# Binding a strand edge and a helical face of the ATP phosphoribosyltransferase regulatory subunit

A site where a strand edge runs beside a helix poses a mixed chemical problem: a binder must satisfy exposed backbone groups, cover nonpolar side chains and accommodate the charges around them. The target here is the ATP phosphoribosyltransferase regulatory subunit from Gammaproteobacteria, and the design is a 73-residue minibinder. All structures and binding outcomes described are computational predictions, not measurements.

Target sequence: VLHTKPQNFNATRAPLQLGAELYGHDSIEADVEMVDVMLGLIENMYTLQGAHLDLGHVGLFRSLVKYAGLSKNEEHELSDLYQRKALPELAEFTQNLNMGSDFYALGRYSSDLEALQANLSANILQDAEFKSALDALKTTLVQIKGRWPNLNIGIDVVELRSYHYHPGLM

Starting binder: MSKPRPIFMEVERDGTIYGRTGNLSARLILPNPPPPADDDDDYEIVPVSGPRGDPFVVFVRMPKHIARRLRRR

Predicted structure:
């Protein structure tokens, strides 16, 4: 089992937390640049023909958690359920959760923006933070499609991977 | 040179590649991923240069069997 904590500057997987204002200046352009770097690096190792890229935006989940006032334990459980694609368990967990239908929709329609929006409550769709995240994802998707027109591109709005390095473990 | 932007990247044992910067996440699934190595129980950190020869280097955590494949190219 990998137990990771951010600790040294040699590790590119350690999360570096900078203020939202620092990244907000060029966030969509920087997001597109990251994807370009990612695809360019992999193109040198493997052919991209037949590859599939999914884009996500953690602001959707984070703003919904904030809006619903969920505990850290509830947030962690949802994150695990989303990553395992455990829809029956997700339906059960969200049944009695504050804004549970929205959390269920986020997982059930995670790859289909039209269906997702059709199944989200007006309350979260009107939330400025959530709407901003949704708009940013849409804009990035359009720009990446334009730059890589032959790449198969979709979304996964619950791609919430978090990873830490762990020196000396294992 | 512009302000540094943190990038998180990882290659999983099944060859799936994850990337994250700020709030954007990305997952890249290859059509013919390398098979998971059952004898590769460790990861290593690999420096990977940008595709255009820029001095940009990303340190990517990946399973050893994938790192070996990258070095053979």
């Amino acid at each position: 089992v990998l137990h990771t904590k951010p600790q040294n500057f040699n590790a590119t997987r350690a999360p570096l937390q900078l203020g939202a204002e620092l990244y907000g200046h060029d966030s969509i352009e920087a997001d597109v640049e990251m994807v370009d770097v990612m695809l360019g690096l992999i193109e040198n190792m493997y052919t991209l023909q037949g590859a599939h890229l999914d884009l996500g935006h953690v602001g959707l989940f984070r703003s919904l958690v904030k809006y619903a006032g969920l505990s850290k334990n509830e947030e962690h459980e949802l994150s695990d359920l989303y990553q395992r694609k455990a829809l029956p368990e997700l339906a059960e967990f969200t049944q009695n959760l504050n804004m549970g239908s929205d959390f269920y929709a986020l997982g059930r329609y995670s790859s289909d923006l039209e269906a997702l929006q059709a199944n989200l409550s007006a309350n979260i769709l009107q939330d400025a933070e959530f709407k901003s995240a949704l708009d940013a994802l849409k804009t990035t998707l359009v720009q990446i499609k334009g730059r890589w027109p032959n790449l198969n591109i979709g979304i996964d709005v619950v791609e919430l991977r978090s990873y830490h390095y762990h020196p000396g473990l294992m | 040179m512009s302000k540094p932007r943190p990038i998180f990247m990882e290659v999983e044992r099944d060859g799936t590649i994850y990337g994250r910067t700020g709030n954007l996440s990305a997952r890249l699934i290859l059509p013919n991923p390398p098979p998971p190595a059952d004898d590769d129980d460790d990861y290593e950190i690999v420096p990977v240069s940008g595709p255009r020869g820029d001095p940009f280097v990303v340190f990517v955590r990946m399973p050893k069997h994938i790192a070996r494949r990258l070095r053979r190219r």

At the outset, the binder's third strand pairs with the target backbone at His52, Asp54 and Gly56, while nonpolar binder side chains cover the target helix bearing Met34, Met38 and Ile42. Each candidate introduces substitutions into the incumbent, the best design so far, and is judged against it.

## The helical face and the paired strand

Candidate 1 combines A26W and V58Q, and predicted binding is essentially unchanged. In the binder's third strand, Ala26 touches target Met38, whereas tryptophan also reaches Ile42 and Leu53. Binder Gln58, in the fifth strand, finds target Met34. The binder shifts, however, and its Ile17 leaves target Met38, so losses elsewhere may offset the added packing. The starting design remains the incumbent.

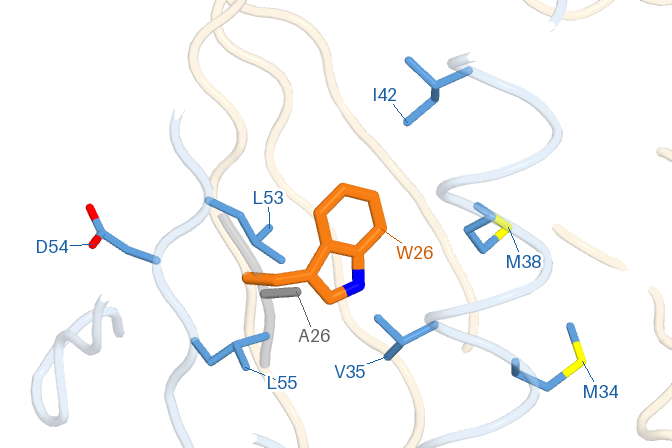
A26W beside target Met38, Ile42 and Leu53, with the old side chain gray, the new one orange and target residues blue. Here and below, any dashes link polar atoms that lie close in one sampled model; some don't hold up in repeat predictions, and the text doesn't count them.

Candidate 2, with I29L and S49G, is expected neither to help nor to hurt. Binder position 29 bonds to target His52 through its backbone, which leucine does just as isoleucine does, and loop position 49 has no lasting target contact with either residue. Neither substitution is kept.

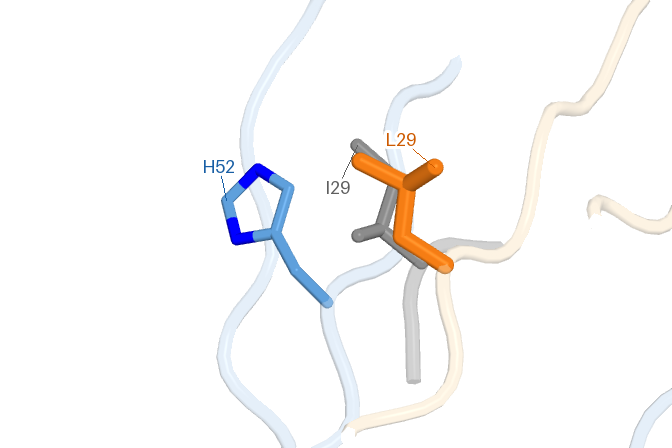
I29L beside target His52.

Candidate 3 carries R5Q, L30F, F56A and R61F, with little predicted effect on affinity. In the binder's loops, Gln5 gives up a salt bridge to target Asp31 and gains a backbone hydrogen bond to Tyr23, Phe30 adds target Met45 to its neighbours, and position 56 moves from target Val37 to Tyr23. Binder Phe61 meets target Pro15. The repositioned binder appears to exchange one set of contacts for a comparable one, and the incumbent stands.

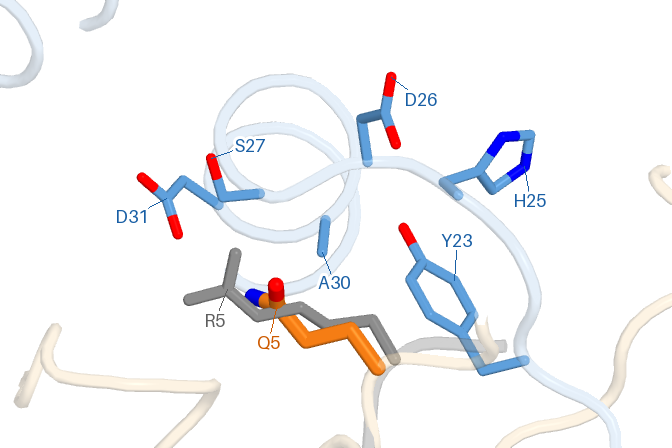
R5Q near target Tyr23, Ser27, Ala30 and Asp31, with the old binder superimposed on the new pose.

Candidate 4 introduces R5K, M9I, E10T and N23D, which together are predicted to strengthen binding. In the loop before the binder's third strand, Asp23 retains the backbone bond to target Val58 and turns a hydrogen bond with target Arg62 into a salt bridge. Binder Lys5 preserves the bridge to target Asp31, and Ile9 extends first-strand packing from target Met38 to Val37. The pose changes, and binder positions 10 and 12 lose their bridges to target Arg161. The new charge pair is a plausible contributor, although no substitution is tested alone. All four pass into the new incumbent.

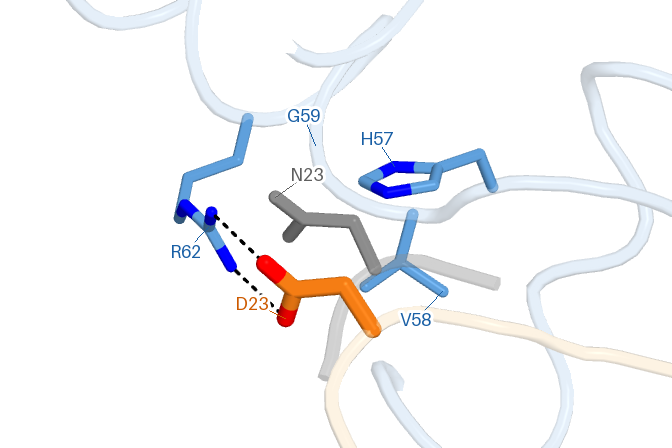
N23D near target His57, Val58 and Arg62, with the old binder superimposed on the new pose.

In candidate 5, I17L and I29T are expected to enhance affinity. Leu17, in the binder's second strand, covers target Met38, Leu41 and Ile42 as isoleucine does. Binder Thr29 keeps the strand pairing with target His52 and adds a hydrogen bond to that residue's backbone, something a hydrocarbon side chain cannot offer. Binder Lys5 also gains a bond to the backbone of target Ser27. The hydroxyl may suit the strand edge, but its share cannot be separated from that of Leu17. Both are carried forward.

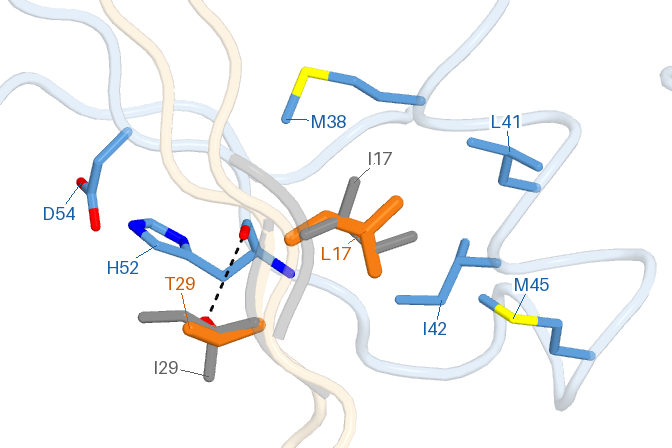
I17L and I29T with target Met38, Leu41, Ile42 and His52.

## Around target Gly56 and the end of the helix

Candidate 6 brings together F8P, R20I, L24K and S25Y and is predicted to impair binding. Binder Pro8 loses the contact with target Pro167, and Ile20 cannot reproduce arginine's bond to the backbone of target Ser162. Binder Lys24 forms a salt bridge with target Asp31 but leaves Met34 and Thr140. Binder Tyr25 reaches the backbone of target Asp156 and Val157 while losing serine's side-chain bond to Gly56. Any of these changes could contribute, and none is retained.

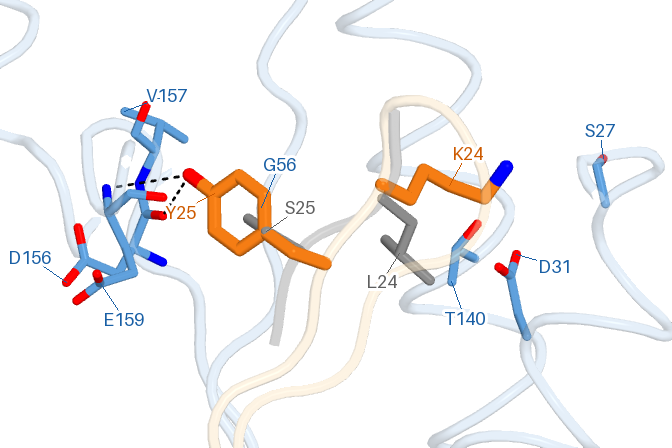
S25Y and L24K among target Asp31, Gly56, Thr140, Asp156 and Glu159.

Candidate 7 contains S25L alone, which is expected to reduce affinity. The hydroxyl of binder Ser25 bonds to the backbone of target Gly56 and Glu159. Leucine preserves the main-chain pairing and rests against target Gly56 and Val58, but its side chain cannot form hydrogen bonds. Nonpolar contact seems a poor exchange for these polar interactions, so serine stays.

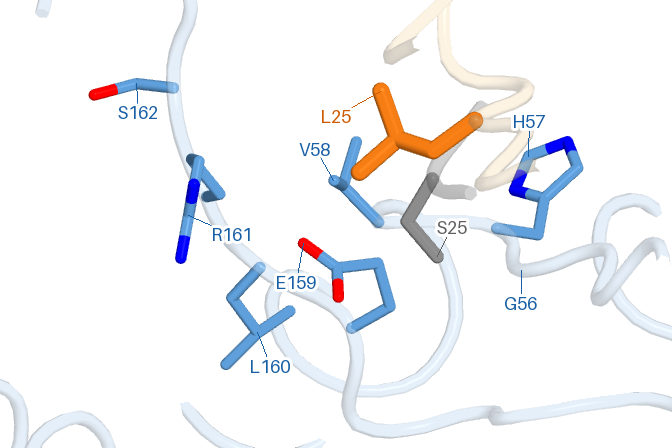
S25L near target Gly56, Val58 and Glu159.

With I66F, candidate 8 is predicted to improve binding. From the binder's helix, Ile66 touches target Met45, whereas phenylalanine also reaches Tyr46, just beyond the end of the target helix. An aromatic ring offers a broad surface to both methionine and tyrosine, which probably explains the gain, although some contacts elsewhere also rearrange. This candidate becomes the incumbent.

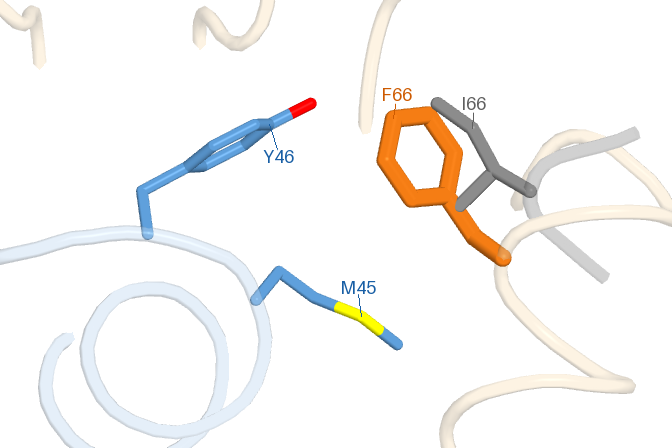
I66F beside target Met45 and Tyr46.

Candidate 9 applies S25L to this new incumbent and is predicted to weaken binding. Binder Leu25 again trades the hydroxyl's hydrogen bonds for contact with target Val58. This time the binder also shifts, separating its Leu17 from target Leu41 and its Tyr18 from target Glu159. The preference for serine thus holds in a second background, and the incumbent is unchanged.

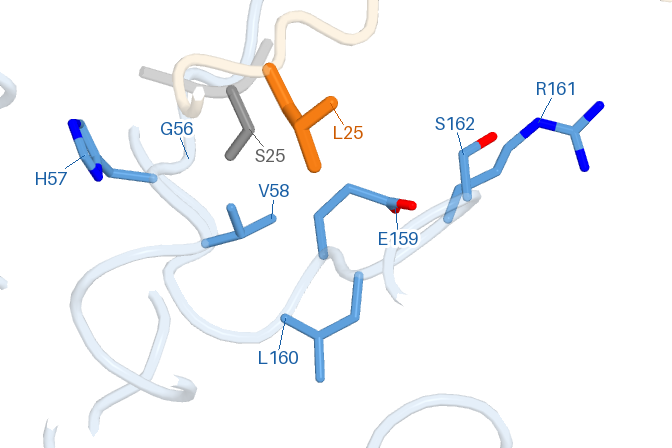
S25L with target Gly56, His57, Val58 and Glu159.

## The acidic residues flanking the strand

Candidate 10 makes the substitution G50A and is expected to reduce affinity sharply. Binder Gly50 lies in a loop that only grazes target Glu33 and Val37, and alanine is similarly peripheral. Nearby, however, binder Arg52 loses its contact with target Val32 and its backbone hydrogen bond to Glu33, while binder Ile45 leaves target Leu169. The direct contacts of position 50 do not explain so large an effect; glycine may permit a loop conformation that alanine disfavors. Glycine is retained.

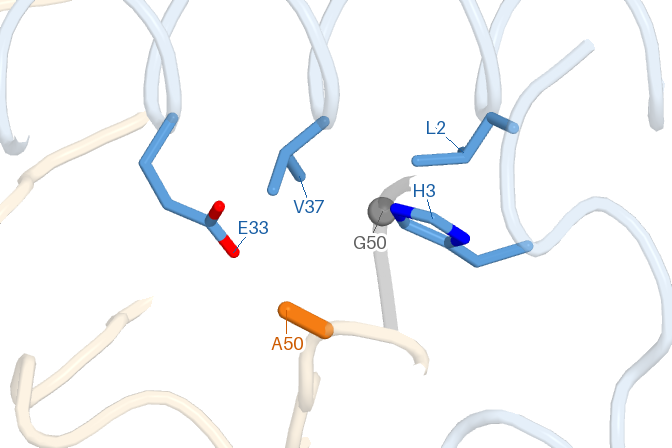
G50A near target His3, Glu33 and Val37.

Candidate 11 pairs S25L with G53S, a combination expected to hurt. Binder loop position 53 merely brushes target Glu33 as either residue. Binder Leu25 once more lacks serine's side-chain bonds, and Arg20 loses contact with target Val58. Since S25L is unfavorable by itself, the result says little about G53S. Both are discarded.

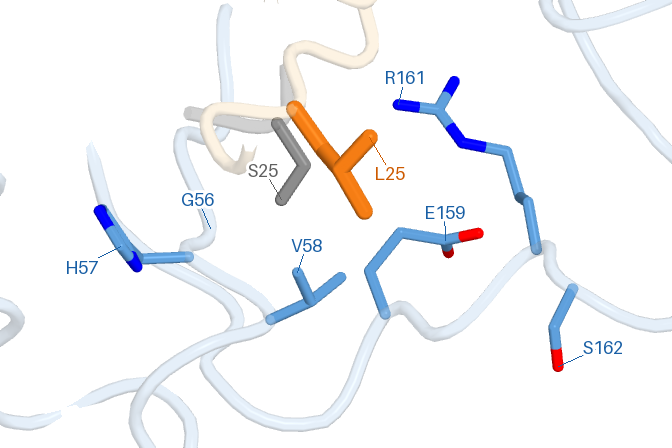
S25L alongside target Gly56, Val58, Glu159 and Ser162.

For candidate 12, the substitution is Y18M, and it is predicted to impair binding. Tyr18, in the binder's second strand, lies against target Glu159 and Arg161 and hydrogen bonds to the latter. Methionine keeps both neighbours but loses the bond, and binder Ser25 also loses its side-chain bond to target Gly56. Tyrosine may therefore supply a polar contact while steadying the adjacent strand, and it remains in place.

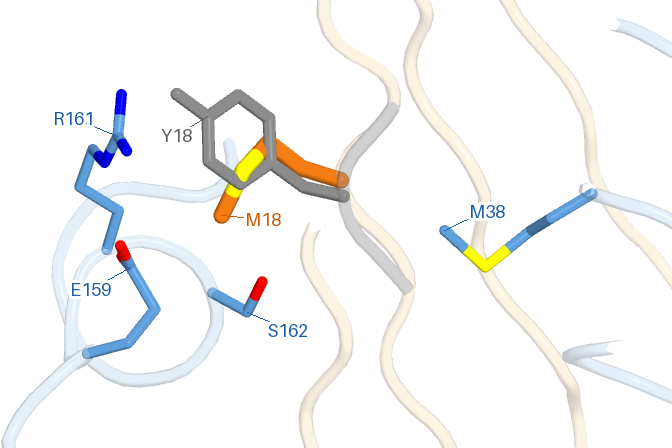
Y18M beside target Glu159, Arg161 and Ser162.

Candidate 13 combines P4S, Y18I, L24N and F66S and is predicted to weaken binding greatly. Binder Ile18 lacks the hydrogen bond to target Arg161. Binder Asn24 bonds to target Asp31 but no longer covers Met34 or Thr140, and Ser66 scarcely reaches target Met45 and Tyr46. Binder position 4 loses only a marginal contact with target Asp26. The large decline probably reflects several regions loosening at once as the pose changes, and the incumbent is kept.

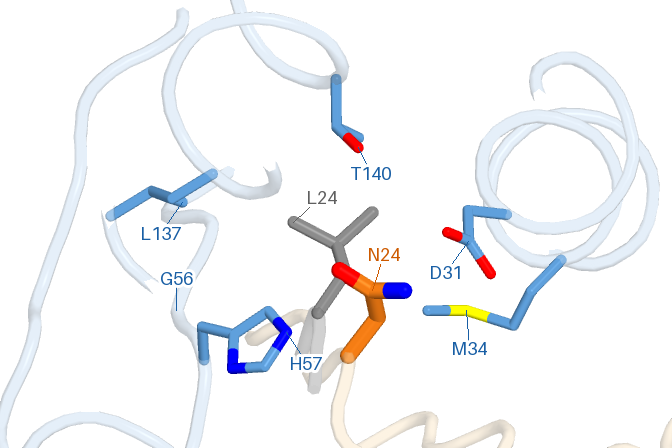
L24N among target Asp31, Met34 and Thr140.

Candidate 14 has L24K on its own and is expected to hurt. Binder Leu24 nestles among target Asp31, Met34 and Thr140. Lysine forms a salt bridge with the aspartate but abandons the other two, and the binder moves. As asparagine loses the same packing, this position seems to need nonpolar coverage more than a polar partner for target Asp31. Leucine stays.

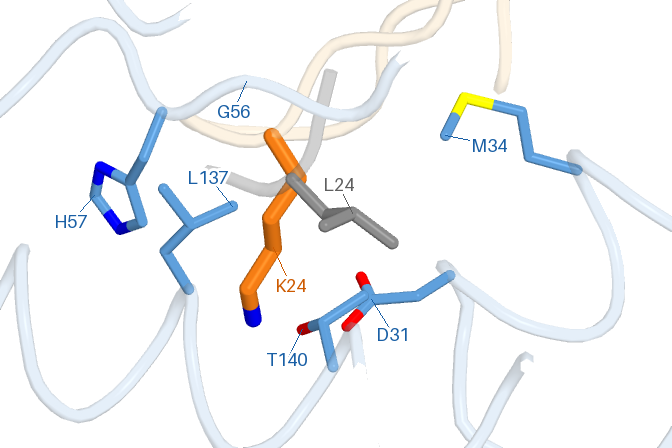
L24K among target Asp31, Met34 and Thr140.

Candidate 15 joins T21A to S25L and is expected to reduce affinity. In the binder's second strand, Ala21 keeps threonine's contacts with target Asp31 and Met34 but loses Ala30. Binder Leu25 touches target Val58 and Glu159 without serine's side-chain bonds, and the pose shifts. The leucine could account for the decline, leaving the effect of T21A unresolved. Neither is adopted.

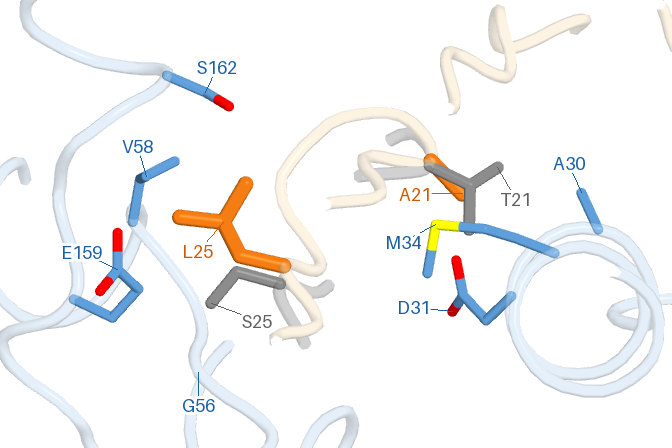
S25L and T21A with target Ala30, Asp31, Met34, Gly56 and Glu159.

## The interface as a whole

The best design overall is candidate 8, which carries R5K, M9I, E10T, I17L, N23D, I29T and I66F. Together these are predicted to improve binding greatly over the start, and the interface is modelled with confidence.

Final binder: MSKPKPIFITVERDGTLYGRTGDLSARLTLPNPPPPADDDDDYEIVPVSGPRGDPFVVFVRMPKHFARRLRRR

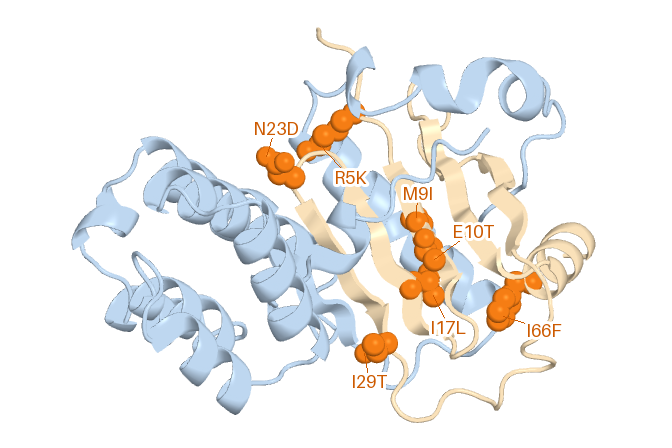
The final complex, with the target pale blue, the binder pale orange and side chains that differ from the start shown as orange spheres.

The predictions favor a binder that pairs with the target backbone from His52 to Val58 and covers the adjacent helix with nonpolar side chains at binder positions 7, 9, 17, 24 and 28. They also favor an aromatic ring at position 66 against target Met45 and Tyr46, a small hydroxyl at position 25 for the backbone of target Gly56 and Glu159, and tyrosine at position 18 beside target Arg161. An acid at position 23 facing target Arg62 and threonine at position 29 are supported only in combination with other substitutions. Binder Arg27 bridges target Asp54, Asp156 and Glu159, but is never varied.

The changes to avoid, by these predictions, are polar replacements for binder Leu24, leucine in place of Ser25, loss of the Tyr18 hydrogen bond, and even a methyl group at Gly50. Extra bulk or a new salt bridge is not expected to help when it displaces the packing and hydrogen bonds already in place.